Researcher: The target is a FIMAH domain-containing protein from Oceanobacillus, possibly just one domain of it.

Target sequence: MIEEINRLAEAGEFANHGAARSLQAQLNPVVKFENQGNAKKVVQHVKKFNKKLHQQYDKDFISKEGYEKLYAYAAELLEIWK

Starting antibody Fv: VH: EVQLVQSGAEVKKPGESLKISCKASGYSLTGTFIGWVRQMPGKGLEWMGIIALLRSRTRYSPSFQGQVTISADKSISTAYLQWSSLKASDTAMYYCARKILGEDYYDYWGQGTLVTVSS VL: DIQMTQSPSSLSASVGDRVTITCQASQDISNKVNWYQQKPGKAPKLLIYDASKLYTGVPSRFSGSGSGTDFTLTISSLQPEDIATYYCQQSEQKPIVTFGQGTKVEIK

The two are predicted to dock like this:
Amino acid sequence: MIEEINRLAEAGEFANHGAARSLQAQLNPVVKFENQGNAKKVVQHVKKFNKKLHQQYDKDFISKEGYEKLYAYAAELLEIWK
Amino acid sequence: EVQLVQSGAEVKKPGESLKISCKASGYSLTGTFIGWVRQMPGKGLEWMGIIALLRSRTRYSPSFQGQVTISADKSISTAYLQWSSLKASDTAMYYCARKILGEDYYDYWGQGTLVTVSS
Amino acid sequence: DIQMTQSPSSLSASVGDRVTITCQASQDISNKVNWYQQKPGKAPKLLIYDASKLYTGVPSRFSGSGSGTDFTLTISSLQPEDIATYYCQQSEQKPIVTFGQGTKVEIK
């Protein structure tokens, strides 16, 4: 997912670098808890990522295409860990 | 038509490595998953783990965590199950099966790969 | 983890008989049970999902019922091609799944 955010930023799907970096920062605990196999914490932090993703979309900091791609990724991750 | 085609049967010795494959075709990979299921001779079905085929995110059964590696190559629509060092107790039939996001079941299954590990 | 216990472990019945296989969950799983058929030498095949819904292409002699902890697969009139092992599977903890130990069905 971090690499996907980088691709979206390079494609101009974010209004600014801070928006992209803020989402990437939310993914660090997700990766940590995935590596630990901690399903409860993975789900908790993916939900926090989704909240920030929705806030950025509502503020027009991310395009519709960018939002939909990241939301789909998060949905797949929740399907695996919930 | 949806198909899951698995690699052929394997005869191996204890300590050898092995990577078996499951190639998916006939459907869009978005929101799809491949699960791996073990069936020991004369025994029932055991879920080993699952992978999101496009994004290679995985989850393992606690019983199999650290025992096998599940991976994927999305460029050829293929999931893998891999051992670094086989044991005789790994002798079994291995199935891959498809799951779609939001559904609670495995609708299409591969034909199985028989792995025999003996001295 | 949720345990699924099937009964009986095996059964023999005549063609035309009504066959009932039960599955008990170790805790309430609402309707989150699926049933699979595995014929000898073949991969498993989905029959029933969400306790009672018939999967596409499955003969209508197969039905499922139950909720909570107790679930039943019924074959209303056993046919020779129904020789198989049948598995229940919980999906309450998806993607983690647990299969029952299986019920082998044979023809007398």

Modeller: The structures and binding outcomes here are all computed predictions, with no measured affinities behind them.

Researcher: Numbering sequentially along each chain, what does heavy-chain F33M do?

Modeller: Phe33 is in CDR-H1, and its partners are unknown because the starting design has no reliable pose on the target. The variant is a poorer predicted binder. Replacing the rigid ring with flexible methionine leaves the pose uncertain, so no contact explains the drop.

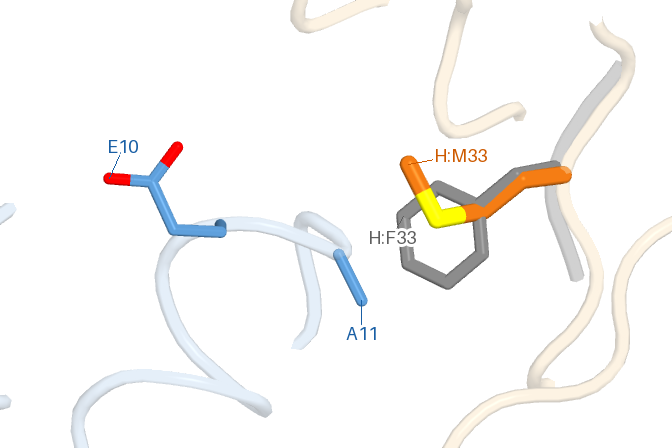
Heavy-chain F33M near target Glu10 and Ala11, with the old binder laid onto the new pose, the old side chain gray, the new one orange and target residues blue. In every panel, a dashed line is a polar contact in that particular model; the text counts only contacts that most of the models share.

Researcher: What about heavy-chain I50K?

Modeller: Ile50, in CDR-H2, likewise has no dependable contacts. Lysine makes a poorer predicted binder, still without a settled pose. A charge may be costly in place of a hydrophobic side chain, but that is only general chemistry.

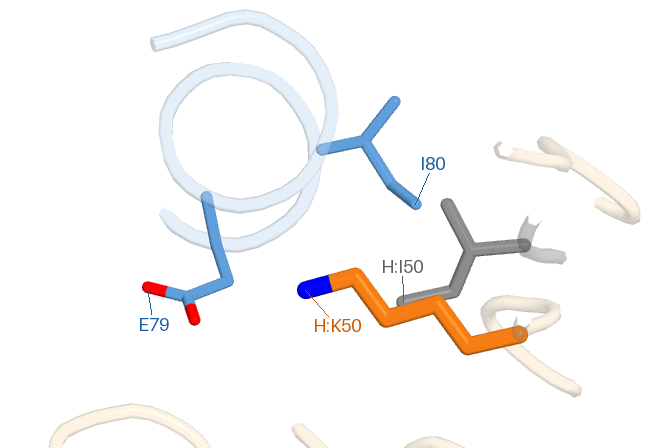
Heavy-chain I50K with target Glu79 and Ile80.

Researcher: How does heavy-chain L101Y fare?

Modeller: Leu101 belongs to CDR-H3, and what it touches is unclear. Predicted binding is poorer with tyrosine. The added ring and hydroxyl bring no convincing pose, and the cause remains open.

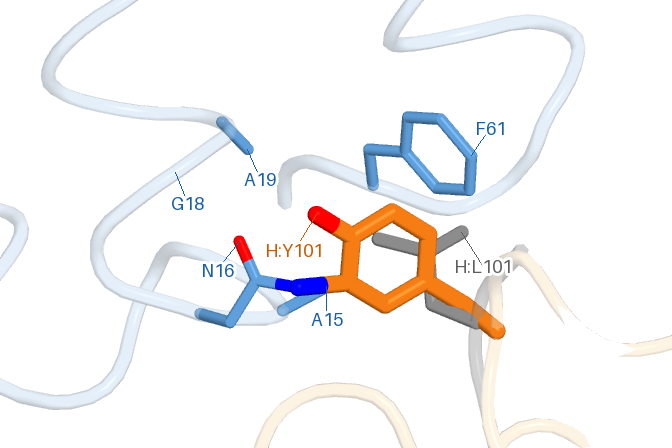
Heavy-chain L101Y with target Ala15, Asn16, Gly18, Ala19 and Phe61, the old binder laid onto the new pose.

Researcher: And heavy-chain R59V?

Modeller: Arg59 is a CDR-H2 residue with no identifiable partner so far. This variant is a poorer predicted binder than the parent sequence. Valine removes both charge and reach, but with the placement still uncertain I can't say which matters.

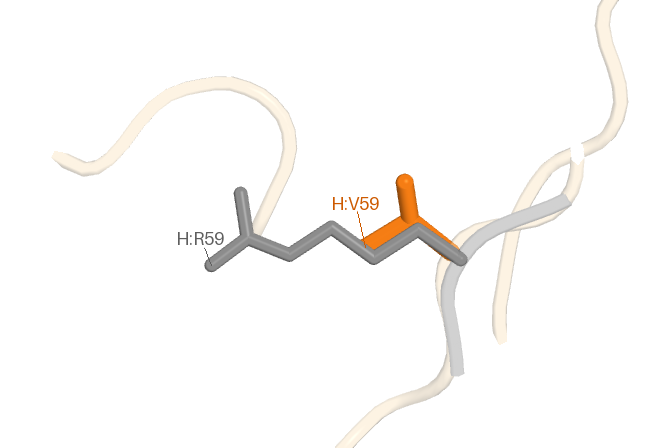
Heavy-chain R59V, the old binder laid onto the new pose, with no target residue close enough to draw.

Researcher: What happens with heavy-chain F33N?

Modeller: Phe33 still has no contacts I can trust. Asparagine, like methionine, gives a poorer predicted binder with no reliable pose. Both mutations remove the aromatic ring, which hints that it is useful.

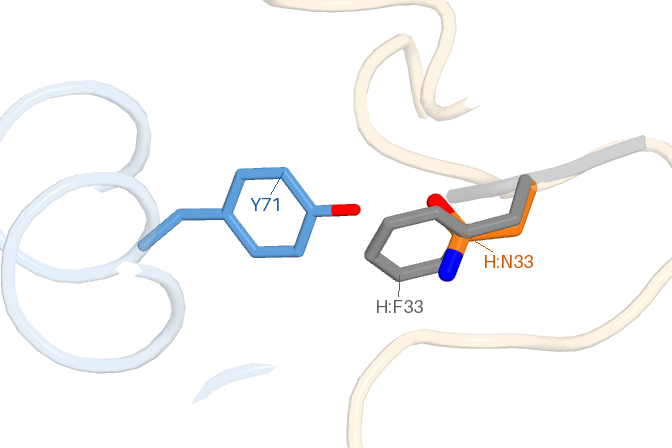
Heavy-chain F33N near target Tyr71, the old binder laid onto the new pose.

Researcher: Does heavy-chain I100V change anything?

Modeller: Ile100 in CDR-H3 has no established partner. Predicted binding is about the same. Valine keeps the branched, hydrophobic character while dropping one carbon, and the pose stays unresolved. The starting design remains the parent sequence.

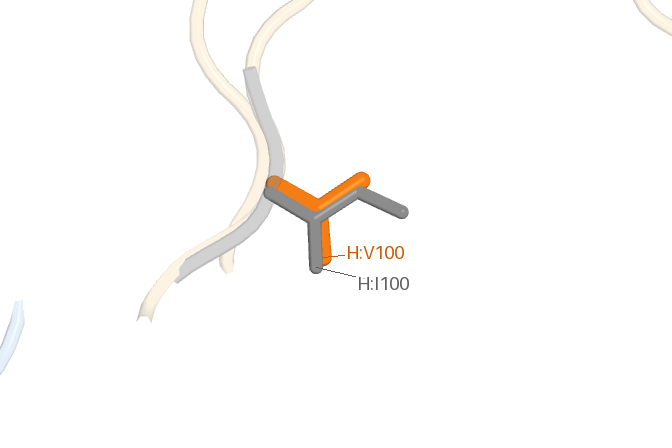
Heavy-chain I100V, with no target residue within drawing distance.

Researcher: What does heavy-chain R57V do?

Modeller: Arg57 sits in CDR-H2, also without known contacts. The variant is a better predicted binder and becomes the parent sequence. A credible pose now appears, with Val57 resting against Tyr73, Glu76, Leu77 and Ile80 on a target helix. Apart from the glutamate, that patch is largely hydrophobic, so compact valine probably fits where a long, charged arginine would be hard to bury.

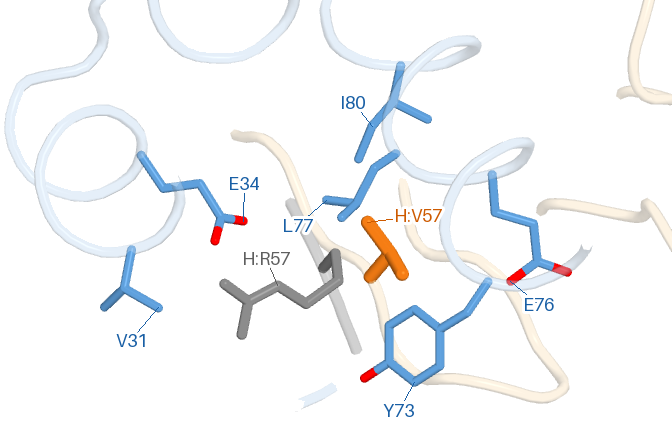
Heavy-chain R57V with target Val31, Glu34, Tyr73, Glu76, Leu77 and Ile80.

Researcher: What about its neighbour, with heavy-chain T58D?

Modeller: Thr58 only grazes target Ile80 and Trp81. Predicted binding is essentially unchanged, so the mutation is not kept. Aspartate brushes the same residues, suggesting that this position is too peripheral for the new charge to matter much.

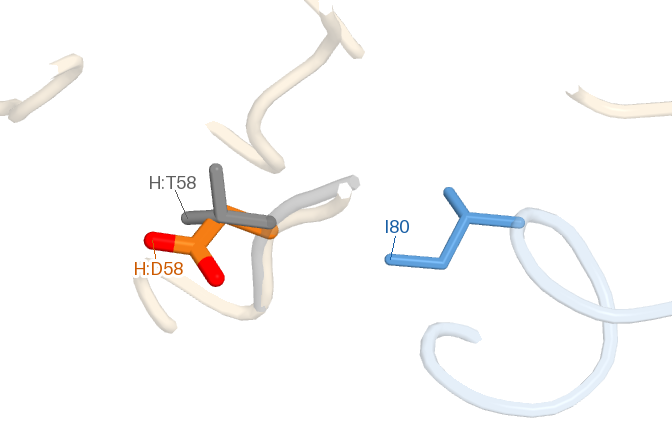
Heavy-chain T58D beside target Ile80.

Researcher: How does light-chain Q93T compare?

Modeller: Gln93, in CDR-L3, makes no consistent contact with the target. Threonine yields a poorer predicted binder and makes none either. Heavy-chain Asp104 is no longer close to target Glu79, but separating like charges should help, so the contacts don't explain this result.

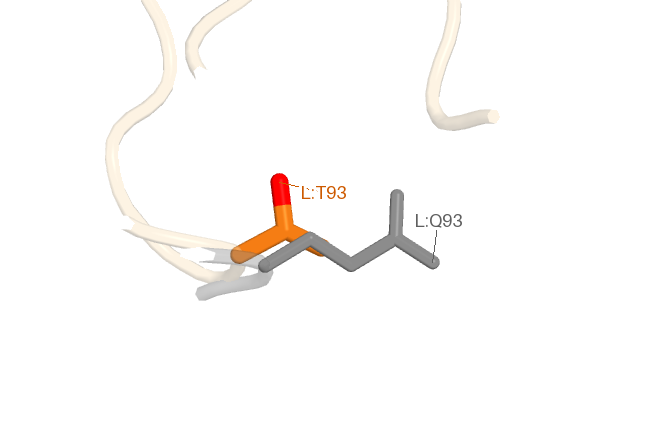
Light-chain Q93T, with no target residue close enough to draw.

Researcher: And the charge reversal heavy-chain E103R?

Modeller: Glu103 in CDR-H3 has only marginal contact with target Glu79. The variant is neither a better nor a poorer predicted binder, and the parent sequence stays. Arginine could in principle pair with that glutamate, but it too merely skims it, and no salt bridge forms.

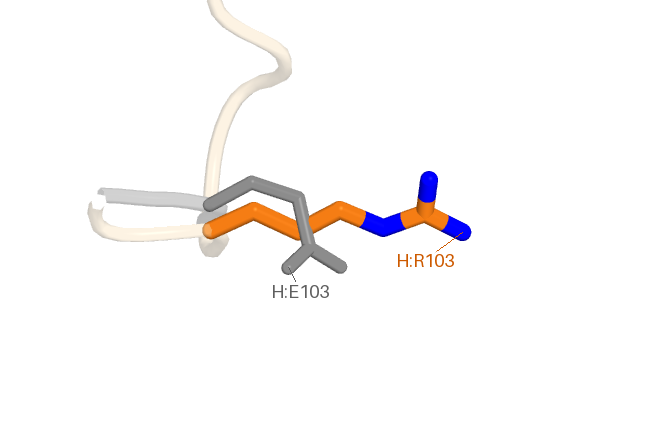
Heavy-chain E103R, with no target residue near enough to be shown.

Researcher: What comes of heavy-chain L101F?

Modeller: In the current pose, Leu101 lies against target Ala75, Glu76 and Glu79. Phenylalanine makes a better predicted binder and is carried forward alongside R57V. It keeps Ala75 and Glu79 but gives up Glu76. Target Tyr73 also loses its packing with heavy-chain Val57 and a backbone hydrogen bond with heavy-chain Arg55, so added contacts are not the explanation. The flat ring may cover the surface by the small alanine more snugly. Tyrosine's earlier loss could reflect its hydroxyl or the absence of Val57 in that variant.

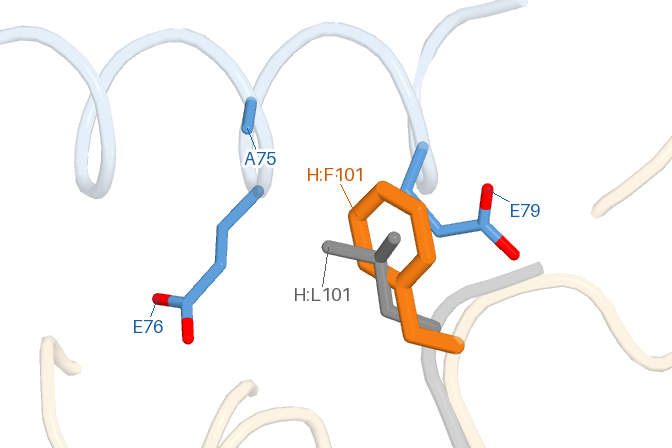
Heavy-chain L101F with target Ala75, Glu76 and Glu79.

Researcher: What about heavy-chain R59Y?

Modeller: Arg59 now packs against target Ile80 and Trp81 and hydrogen-bonds to the Ile80 backbone. The variant is a better predicted binder, so it takes over as the parent sequence. Tyr59 retains the packing without the hydrogen bond. Other contacts form around it: heavy-chain Ala52 meets target Glu76, heavy-chain Val57 regains Tyr73, and light-chain Pro95 meets Trp81. A broad ring probably suits these bulky hydrophobic residues and seats the loops better. Valine may have been too short for that, although it was tried before R57V.

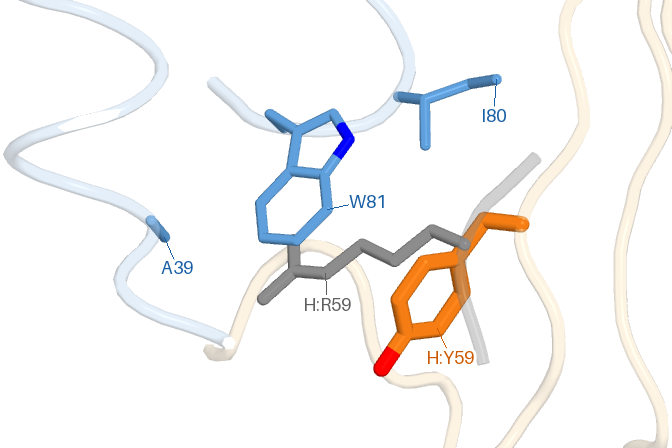
Heavy-chain R59Y with target Ala39, Ile80 and Trp81.

Researcher: What is the effect of light-chain K94T?

Modeller: Lys94 in CDR-L3 lies along target Trp81 and Lys82, at the end of the chain shown, and hydrogen-bonds to the Lys82 backbone. With threonine, the design is a far poorer predicted binder, and its pose becomes unreliable. Lysine offers a long hydrocarbon stem for packing and a hydrogen-bond donor at its tip, and threonine probably lacks the reach to replace them.

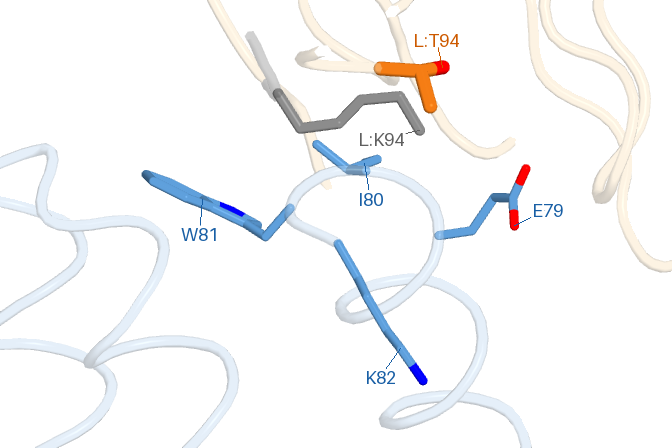
Light-chain K94T with target Glu79, Ile80, Trp81 and Lys82, the variant laid onto the earlier design's pose.

Researcher: How about heavy-chain F33L?

Modeller: Phe33 can now be seen spanning target Glu76, Glu79 and Ile80. Leucine makes a much poorer predicted binder and touches only Ile80. Glu76 gains packing from heavy-chain Phe101 and a backbone hydrogen bond with heavy-chain Arg55, and heavy-chain Asp104 is no longer near Glu79, yet these shifts don't compensate. The ring seems necessary to cover neighbouring turns of the helix, which also fits the methionine and asparagine results.

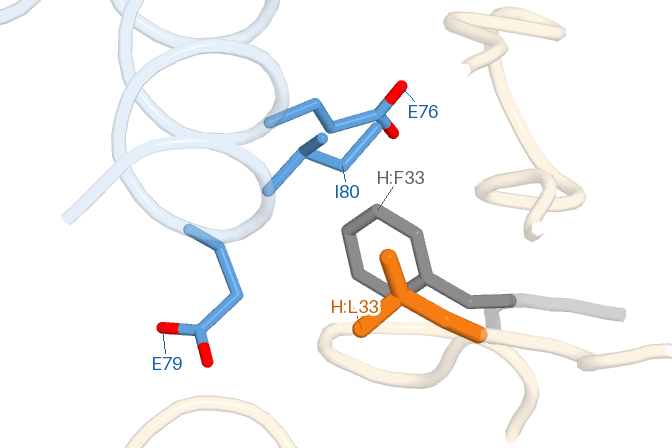
Heavy-chain F33L with target Glu76, Glu79 and Ile80.

Researcher: What does light-chain K32N do?

Modeller: Lys32 in CDR-L1 has no persistent target contact. The variant is a far poorer predicted binder, and the pose can no longer be trusted. Direct contacts don't account for that. The lysine might support nearby loops or offset negative charge around the interface, but both ideas are speculative.

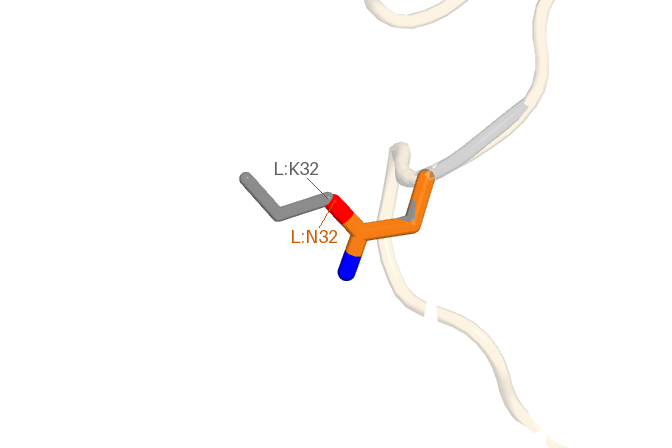
Light-chain K32N, the variant laid onto the earlier design's pose, with no target residue close enough to draw.

Researcher: And heavy-chain L54I?

Modeller: Leu54 in CDR-H2 just brushes target Glu76. Predicted binding is far poorer with isoleucine, and no dependable pose remains. So faint a contact hardly explains it. Isoleucine branches closer to the backbone and may disturb the loop that carries Arg55 and Val57.

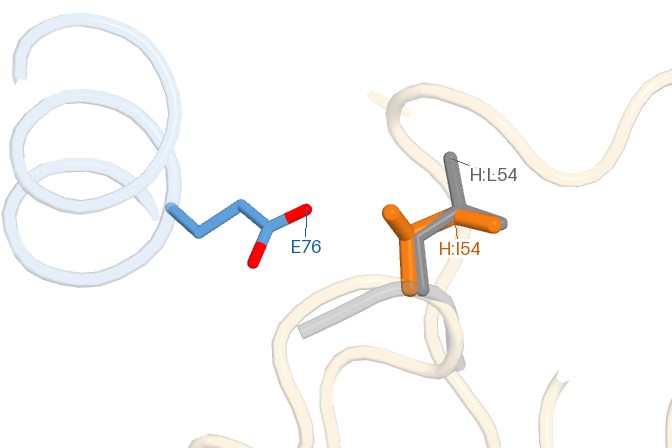
Heavy-chain L54I near target Glu76, the variant laid onto the earlier design's pose.

Researcher: Which design is best overall?

Modeller: The one with heavy-chain R57V/R59Y/L101F and an unchanged light chain. It is a far better predicted binder than the starting design, and its interface is modelled with confidence.

Its sequence: VH: EVQLVQSGAEVKKPGESLKISCKASGYSLTGTFIGWVRQMPGKGLEWMGIIALLRSVTYYSPSFQGQVTISADKSISTAYLQWSSLKASDTAMYYCARKIFGEDYYDYWGQGTLVTVSS VL: DIQMTQSPSSLSASVGDRVTITCQASQDISNKVNWYQQKPGKAPKLLIYDASKLYTGVPSRFSGSGSGTDFTLTISSLQPEDIATYYCQQSEQKPIVTFGQGTKVEIK

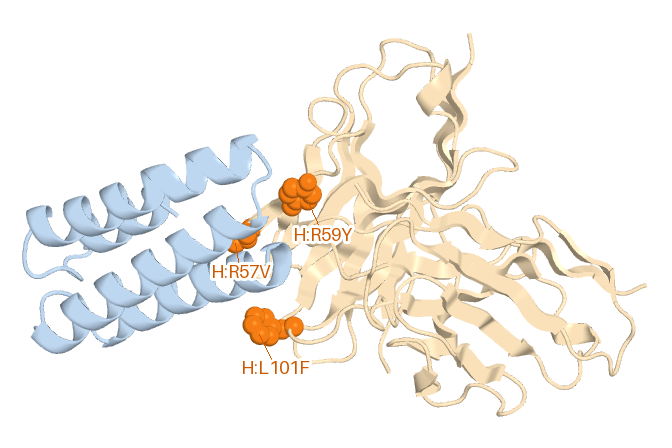
The whole final complex, with the target pale blue, the binder pale orange and the side chains that differ from the start as orange spheres.

Researcher: What does this target want from a binder?

Modeller: The predictions favor covering the target's helical stretch from Ala72 to Trp81, along with Lys82 just beyond it. Ile80 is the hydrophobic centre, contacted by heavy-chain Phe33, Ile50, Val57 and Tyr59 and by light-chain Pro95. The preferred heavy-chain side chains are a compact hydrophobic one at 57, phenylalanine at 33 and 101, and tyrosine at 59 against target Ile80 and Trp81.

Positive side chains suit the target's glutamates where they can reach them. Heavy-chain Arg55 forms a modelled salt bridge with Glu76, and heavy-chain Lys99 forms one with Glu79, which also hydrogen-bonds with the heavy-chain Gly102 backbone. Neither bridge is tested by mutation here. Light-chain 94 appears to need lysine's reach to target Trp81 and Lys82.

The predictions argue against arginine at heavy-chain 57, lysine at heavy-chain 50 and removing the ring at heavy-chain 33, while charge changes at heavy-chain 58 and 103 gain nothing. They also favor keeping heavy-chain Leu54 and light-chain Lys32 and Gln93, where the mutations tried weaken predicted binding even though these residues have little or no contact with the target.